Q: How does an antibody grip a site where charged side chains and exposed backbone sit among small hydrophobic patches? It must cover the greasy parts without leaving polar groups unpaired. The target is a metallopeptidase from Planctomycetia: MMILHELAHAYHDQVFGFEHPRIKAAYNRVAAEGIYDSVQRNNGKMERAYGMNNHKEYFAESSEAFFGTNDFYPFDHEQLKRHDPRMDRLLGELWRTAEP

The starting antibody Fv is: VH: EVQLQESGAELVRPGTSVKMSCKAAGYTFTDYFMGWVKQRPGHGLEWIGDIDPADGYPNYNEKFKGKATLTADTSSSTAYMQLSSLTSEDSALYYCARRKRGSHRHFEYWGQGTLVTVSA VL: DIVMTQSPASLSASVGETVTITCRASENIFVGATWYQQKQGKSPQLLVYNTDNLAEGVPSRFSGSGSGTQFSLKINSLQPEDFGSYYCQHIFSIELTFGTGTKLEIK

Folding the sequences together gives this model.
């Protein structure tokens, strides 16, 4: 998953730019709502999700769940759909194409 | 002292709309989300949605999208819920309830409820 | 999205008895269960948050437990003021779904 994480950062930077406003808005919204403040890490501990460090990590961690397995809950795509459906839809748009 | 004062009972006809209010006192209105909960006899409690008064962003239970509209007026510290296209199924007691921003997402304080009766 | 199913739906018990109410989530909510008490004609009141933390002012005869998909509220030595309805709620996702409810009646 570290390889997918770094590919997600590169895609973010190269295709949209790190300051993509829809990604930043999505990050700010879930931070206010608190759905990532205490989630299970793959070691069994309840922690603040790493994706809450900033909007770039939010995109990368959510992409790991979208395509594969993340080390913080949501761990996989089905959990992401249920936990954070807005980000799931956004990722579907962003990874499918860089459409306007 | 935290207080949530809801608007009075409503008797309304099917097909119309109703807008109820929840006036907050005793805390900074924009520091907390305001939730809305429906209660019909025999159906328990149903979460309708909540709103972040700081920017007016609402979240809805999918069941209530298109039925309920949540708004907030920070100048009066008042949250509102409008129900549209009323049917007898909308006859219920409606509560507002406050929850924290971020973590601890339970409802600590509740209004007294607004009774809505939809009658021909 | 996440369904919370309580059992029993209703329960009759006498003052002094110990009762347990259960709540099952359709998926893992870890420790994200909350419990409310609603007395007849009153608004719901918070009892337990994050599975096992008592809200301010709640008597120690109430306790919550569980994790994952199975959660319980236990009331030791029932008092007359404990009769009413009880609801669990998950707080883990955007939707804050309540359980189906349990009505606790005096025998």
């Amino acid at each position: 998953m570290m390889i997918l994480h770094e590919l997600a950062h590169a895609y973010h930077d190269q295709v949209f730019g790190f300051e993509h406003p829809r990604i930043k808005a999505a990050y700010n919204r879930v931070a206010a709502e608190g759905i990532y403040d205490s989630v299970q890490r793959n070691n069994g501990k309840m922690e603040r999700a790493y994706g809450m460090n900033n909007h770039k990590e939010y995109f990368a961690e959510s992409s790991e769940a979208f395509f594969g397995t993340n080390d913080f809950y949501p761990f996989d795509h089905e959990q992401l759909k249920r936990h954070d459906p807005r980000m799931d839809r956004l990722l579907g748009e962003l990874w499918r194409t860089a459409e306007p | 002292e935290v207080q949530l004062q809801e608007s009075g009972a409503e008797l309304v006809r099917p097909g119309t709309s109703v807008k109820m209010s929840c006036k907050a006192a005793g805390y900074t209105f924009t520091d907390y989300f305001m939730g809305w909960v429906k209660q019909r006899p025999g159906h328990g409690l149903e979460w309708i949605g909540d709103i972040d008064p700081a920017d007016g962003y609402p979240n809805y239970n999918e069941k209530f999208k298109g039925k309920a509209t949540l708004t907030a007026d920070t100048s009066s510290s008042t949250a509102y819920m409008q129900l549209s296209s009323l049917t007898s199924e909308d006859s219920a007691l409606y509560y507002c309830a406050r929850r924290k921003r971020g973590s601890h997402r339970h409802f600590e304080y509740w209004g007294q409820g607004t009774l809505v009766t939809v009658s021909a | 999205d996440i369904v919370m199913t309580q059992s029993p739906a209703s329960l009759s018990a006498s003052v002094g008895e110990t009762v347990t109410i259960t709540c099952r989530a359709s998926e893992n909510i870890f420790v994200g269960a909350t419990w409310y008490q609603q007395k007849q004609g009153k608004s719901p009141q918070l009892l337990v948050y994050n599975t096992d933390n008592l809200a301010e002012g709640v008597p120690s005869r109430f306790s919550g437990s569980g994790s994952g998909t199975q959660f319980s509220l236990k009331i030791n030595s029932l008092q007359p003021e404990d009769f009413g309805s009880y609801y669990c709620q998950h707080i883990f996702s955007i939707e804050l779904t309540f359980g189906t409810g349990t009505k606790l009646e005096i025998k």

A: The structures and binding effects here are all computed, and would need experiments to confirm them. Numbering is sequential along each chain. HC and LC mark the antibody's heavy and light chains, and unlabelled residues are the target's.

Initially, HC D52 and HC D55 form salt bridges with R29, while HC F33 and CDR-H3 meet the helix end at A32 and E33 and the loop beyond. The LC covers I35, M46 and Y73 and pairs with R82. This is our first template, the best design so far, on which mutants are built.

Q: What do HC N59H and HC R101E do?

A: They are expected to reduce affinity sharply, so the template stays. HC N59 hydrogen-bonds to E33 and R86, while HC R101 only grazes A32. The mutant has no reliable pose, so a misfitting histidine and a disruptive charge reversal both remain possible causes.

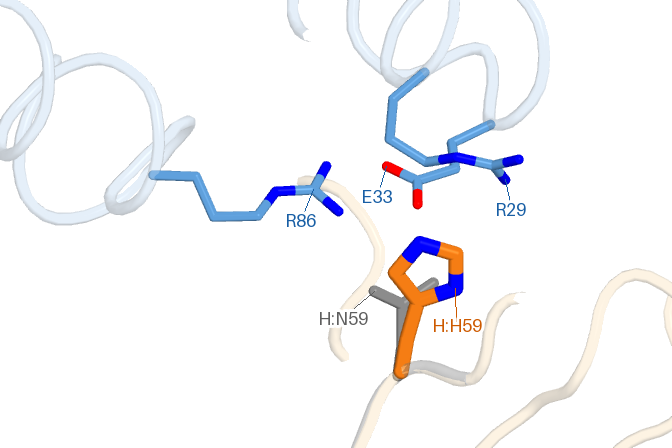
HC N59H is overlaid on the template's pose near R29, E33 and R86, with the old side chain gray, the new one orange and the target blue. Throughout, dashed lines are the polar contacts of just the one model drawn; some don't hold up in repeat predictions, and the text doesn't count them.

Q: What about HC D52R, HC Y57M and LC F30Y?

A: This is a much poorer predicted binder, with uncertain placement. Arginine probably turns attraction to R29 into repulsion, and methionine lacks the hydroxyl that can bond to R86. The tyrosine's effect beside Q40, M46 and Y73 cannot be separated out.

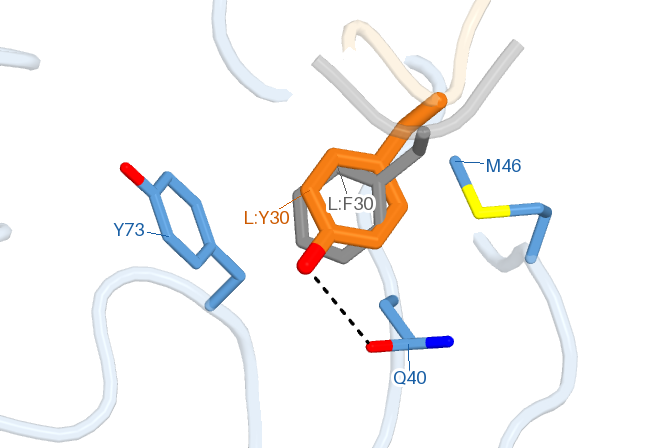
LC F30Y is shown with Q40, M46 and Y73.

Q: And HC G102I with LC F92L?

A: The pair is expected to hurt badly, and no dependable complex emerges. In the template, HC G102 bonds backbone to backbone with A32, a close approach that branched isoleucine may block. The other swap removes a ring lying against Y73 and H83.

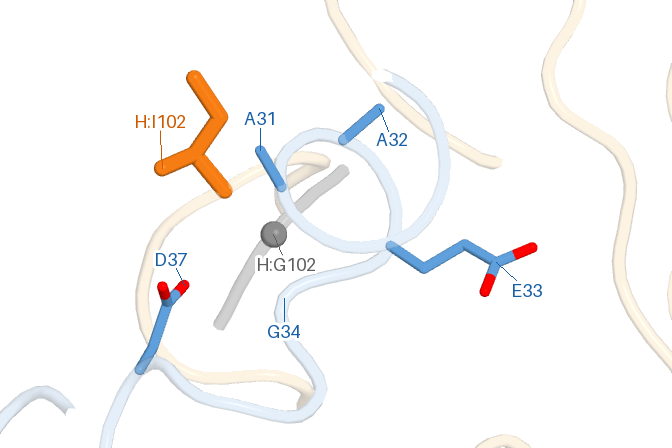
HC G102I appears beside A32, E33 and G34.

Q: How do HC R101Y, HC S103F and LC F92V fare?

A: Predicted binding is far poorer, with no settled pose. Two new rings may crowd CDR-H3 where it meets A32 and D37, while valine offers less reach toward Y73 and H83.

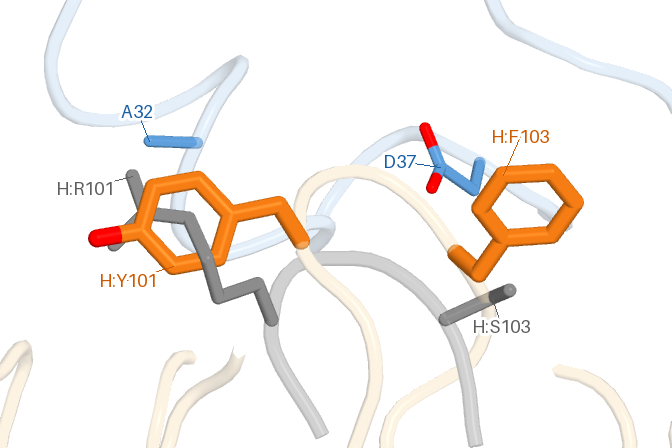
HC S103F and HC R101Y are drawn with A32 and D37.

Q: What happens with HC S103G and LC F92L?

A: They are expected to enhance affinity greatly, and this mutant becomes the template. Glycine keeps the backbone hydrogen bond to D37 but gives up serine's packing. Leucine only brushes I35, Y73 and H83, while LC V31 now rests on M46. Less bulk may let the loops settle better, though neither swap is tested alone. Leucine's acceptance here also casts suspicion on HC G102I in the earlier pair.

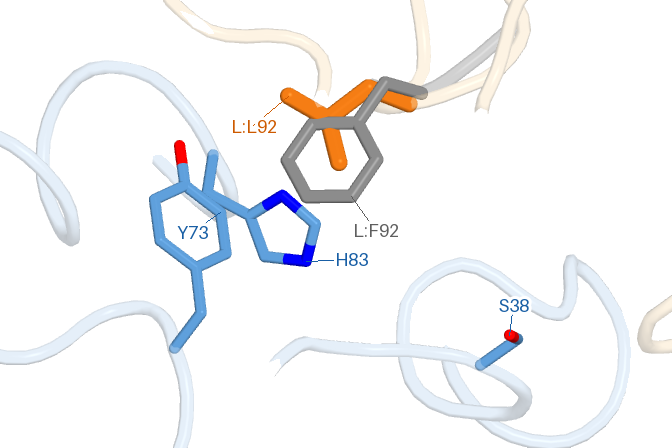
LC F92L is shown near S38, Y73 and H83.

Q: What of HC G102A and LC F30D?

A: A large drop in affinity is expected, and the binding geometry is unresolved. Even a methyl group may obstruct the approach to A32. Alternatively, aspartate may be a poor substitute for the ring covering Q40, M46 and Y73, since burying charge is costly.

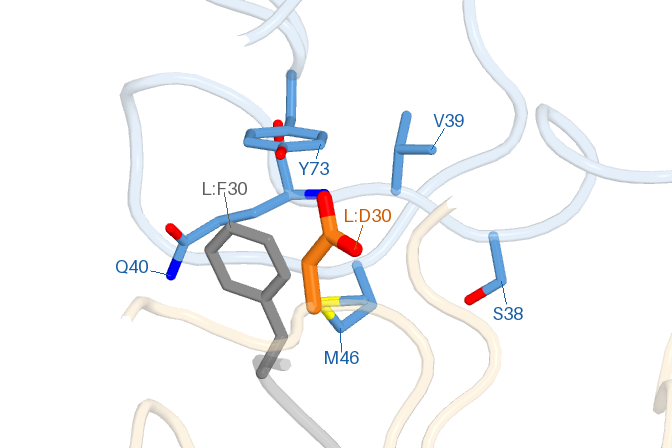
LC F30D appears with Q40, M46 and Y73.

Q: And HC G103K with LC E27Y?

A: That is a poorer predicted binder. Lysine keeps the backbone bond to D37 and adds packing. Tyrosine bonds to Y73 and lies against it and R82, and LC F30 gains V39. However, the salt bridge from LC E27 to R82 disappears, which may outweigh these additions.

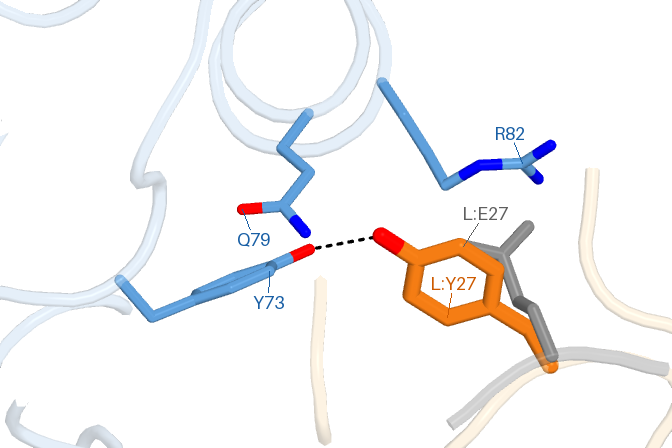
LC E27Y is drawn beside Y73, Q79 and R82.

Q: How about HC G102S, HC G103T and HC R105N?

A: Together they are expected to hurt severely, leaving no trustworthy pose. Replacing both glycines may restrict the turn that bonds to A32 and D37. Asparagine is also probably too short to copy HC R105, which reaches the E33 backbone and lies over G34.

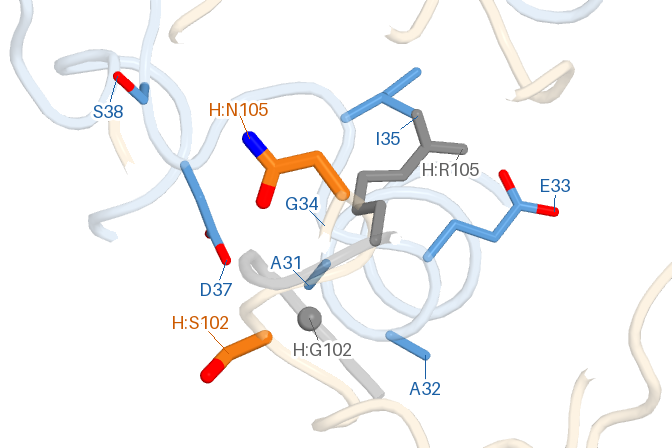
HC G102S and HC R105N are shown with A32, E33, G34 and D37.

Q: What follows from HC N59I and LC L92D?

A: They are expected to reduce affinity. Isoleucine touches E33 but cannot supply asparagine's hydrogen bond. Aspartate meets Y73 and bonds through its backbone to Y73 and H83. Despite further gains at I35, Q40 and R82, HC R105 loses its E33 bond, and LC F30 and LC V31 leave M46. Uncovering that methionine may be part of the cost.

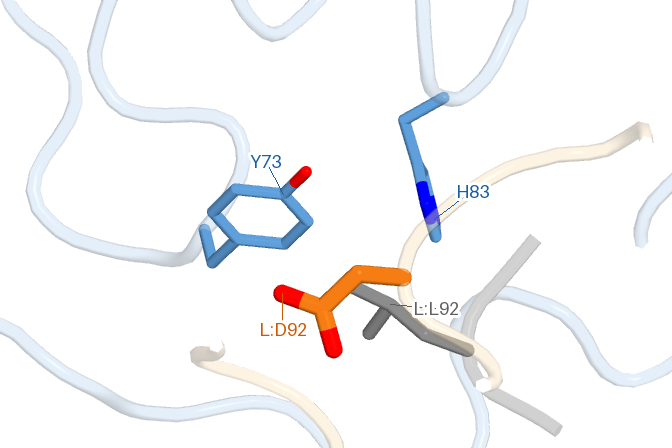
LC L92D appears next to Y73 and H83.

Q: What about LC G32L, LC T51S and LC S93G?

A: This is a better predicted binder, and all three swaps enter the template. Leucine reaches M46, where glycine made no lasting contact. LC S51 stays off the target, and LC G93 only skims I35 and H83. The new hydrophobic contact is the likeliest explanation, although its effect is not isolated.

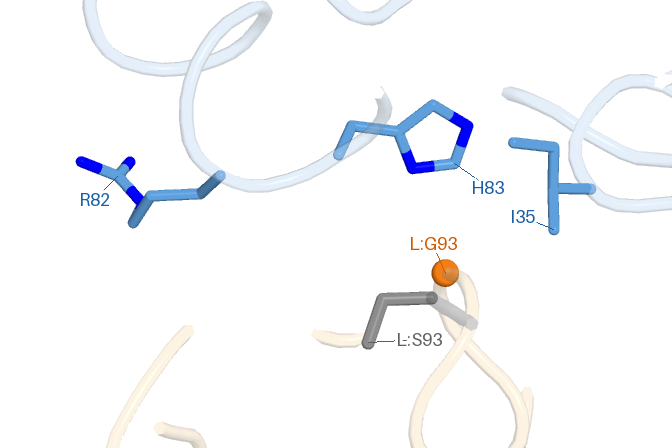
LC S93G is shown with I35, R82 and H83.

Q: And HC D52A, HC R105I and LC L32M?

A: Predicted affinity falls steeply. Alanine cannot pair with R29, and the neighbouring links from HC D55 to R29 and HC Y57 to R86 also go. Isoleucine trades the E33 backbone bond for contact with I35, while methionine sits only loosely by M46. The lost polar network probably matters most.

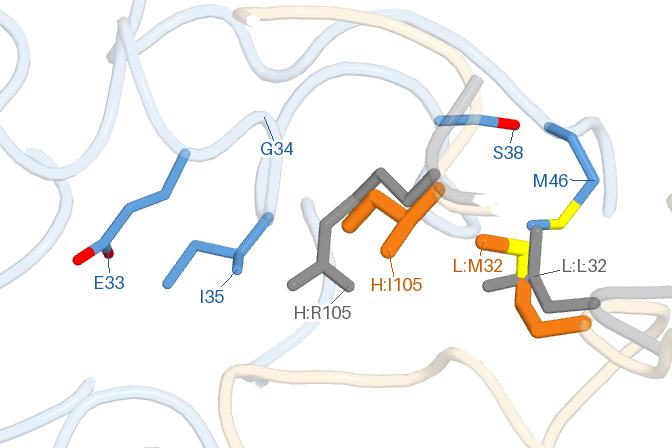
HC R105I and LC L32M are drawn with E33, G34, I35 and M46.

Q: What if HC R105I comes with HC R99L?

A: That is also expected to hurt greatly, and the mutant cannot be placed reliably. Both template arginines donate hydrogen bonds to the E33 backbone, plausibly satisfying an exposed carbonyl at the helix end. Hydrocarbon side chains cannot do that.

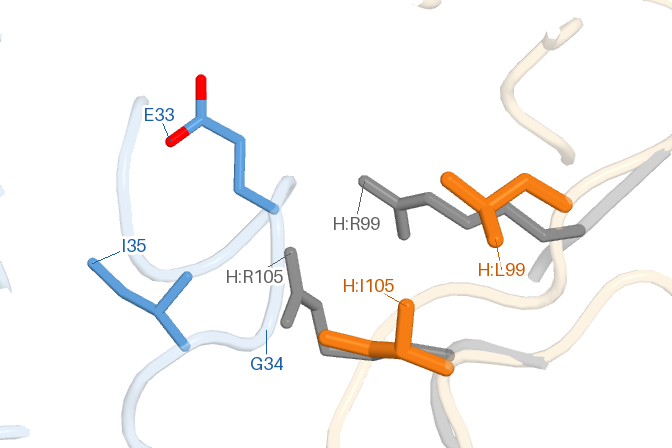
HC R105I and HC R99L are overlaid on the template's pose near E33, G34 and I35.

Q: How do HC H104S and HC E108D fare?

A: They give a poorer predicted binder. Neither position touches the target steadily, before or after, yet HC R99 loses its bond to E33 and HC G102 its bond to A32. One or both may support the shape of CDR-H3.

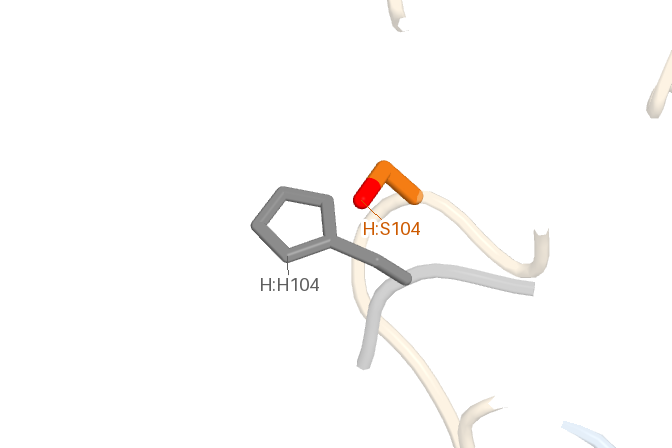
HC H104S is shown with no target residue close enough to draw.

Q: What do HC F33S and HC D52F do?

A: They are expected to reduce affinity substantially. Serine gives up most of the ring's contact with A32 and E33. The new phenylalanine leans on R29 and A32 but forms no salt bridge, and the bonds from HC Y57 to R86 and HC G102 to A32 vanish. The relocated ring apparently cannot compensate.

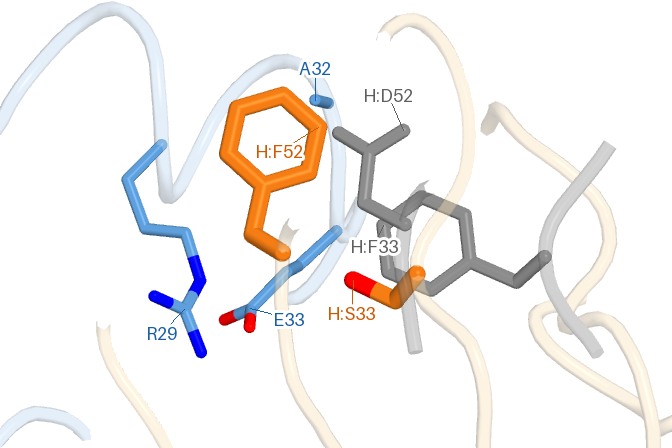
HC D52F and HC F33S appear with R29, A32 and E33.

Q: And LC V31T with LC I94L?

A: These are expected to help, and both join the template. Threonine touches M46 more lightly than valine does, while leucine keeps isoleucine's contact with I35 and adds E33. Its different branching may fit the surface better, but either swap could contribute.

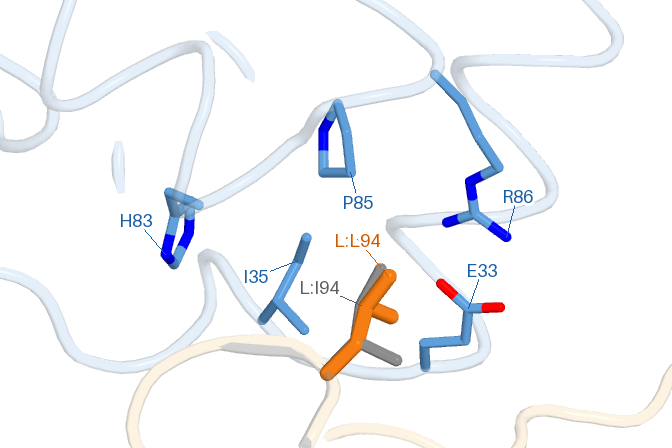
LC I94L is drawn near E33, I35 and H83.

Q: What about HC F33Y, HC D52E and HC N59R?

A: The mutant is a far poorer predicted binder. Tyrosine only grazes A32 and E33, glutamate misses R29, and arginine fails to keep the E33 hydrogen bond. HC D55, HC R99 and HC R101 lose contacts too. All three replacements are larger, suggesting little spare room here.

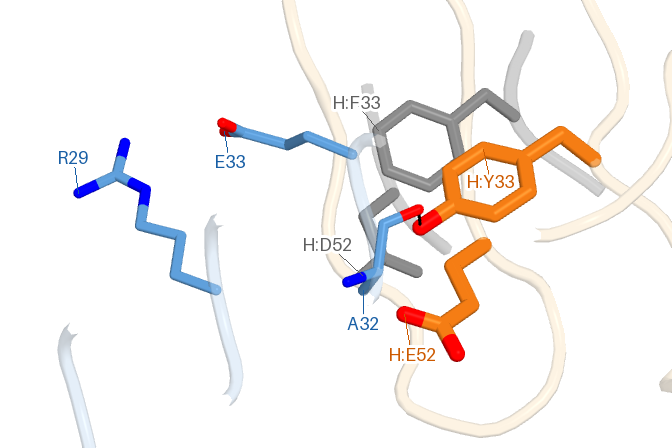
HC F33Y and HC D52E are shown beside R29, A32 and E33.

Q: How about HC N59W and HC R101M?

A: They are expected to hurt considerably. Tryptophan replaces the hydrogen bond to E33 with packing. Methionine removes a positive charge near R29, seemingly a relief, but loosens the contact with A32 that HC R101 makes in this template. The losses appear to outweigh any relief.

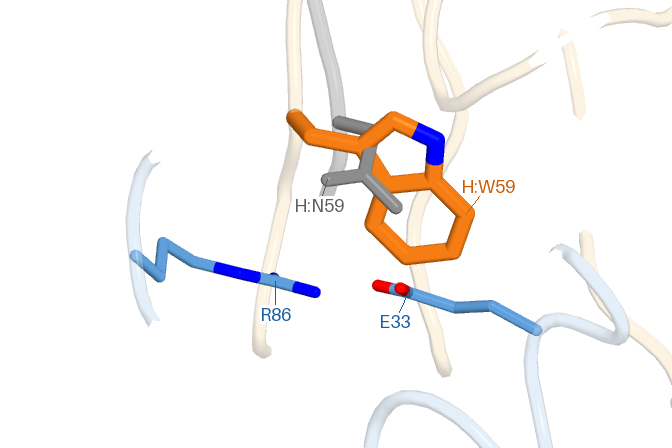
HC N59W appears with E33 and R86.

Q: And HC F33E with LC L32M?

A: Affinity is expected to fall sharply, with no clear pose. Glutamate would replace a ring on A32 and E33 with a charge that E33 could repel. Methionine may also cover M46 less well, but this swap never appears alone.

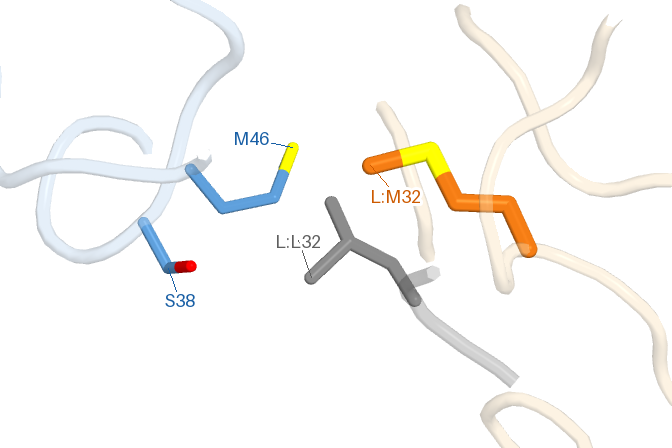
LC L32M is drawn with S38 and M46.

Q: Which design comes out best overall?

A: The template carrying HC S103G, LC V31T, LC G32L, LC T51S, LC F92L, LC S93G and LC I94L. It is a far better predicted binder than the start, with a confidently modelled interface: VH: EVQLQESGAELVRPGTSVKMSCKAAGYTFTDYFMGWVKQRPGHGLEWIGDIDPADGYPNYNEKFKGKATLTADTSSSTAYMQLSSLTSEDSALYYCARRKRGGHRHFEYWGQGTLVTVSA VL: DIVMTQSPASLSASVGETVTITCRASENIFTLATWYQQKQGKSPQLLVYNSDNLAEGVPSRFSGSGSGTQFSLKINSLQPEDFGSYYCQHILGLELTFGTGTKLEIK

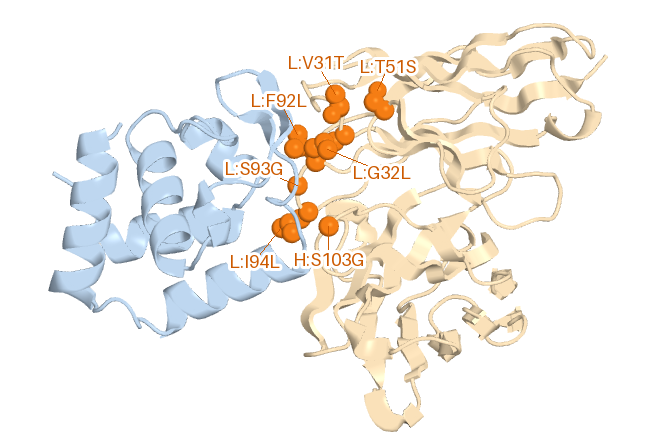
The whole final complex shows the target in pale blue, the antibody in pale orange and side chains changed from the start as orange spheres.

Q: So what does this target want from a binder?

A: The predictions favor a closely fitted polar network around the helix end. That means aspartates at HC 52 and HC 55 for R29, HC Y57 for R86, HC N59 for E33, and arginines at HC 99 and HC 105 for the E33 backbone. HC F33 supplies a plain ring over A32 and E33, while glycines at HC 102 and HC 103 bring backbone close to A32 and D37.

On the LC, they favor hydrophobic cover: LC F30 and LC L32 around M46, LC L92 on Y73 and LC L94 on I35, with acidic LC E27 paired to R82.

They disfavor bulk at the CDR-H3 tip, trading salt bridges or hydrogen bonds for packing, acids in place of hydrophobic contacts, and disturbing residues that may brace CDR-H3. Because the swaps come in groups, each single-position preference remains an inference.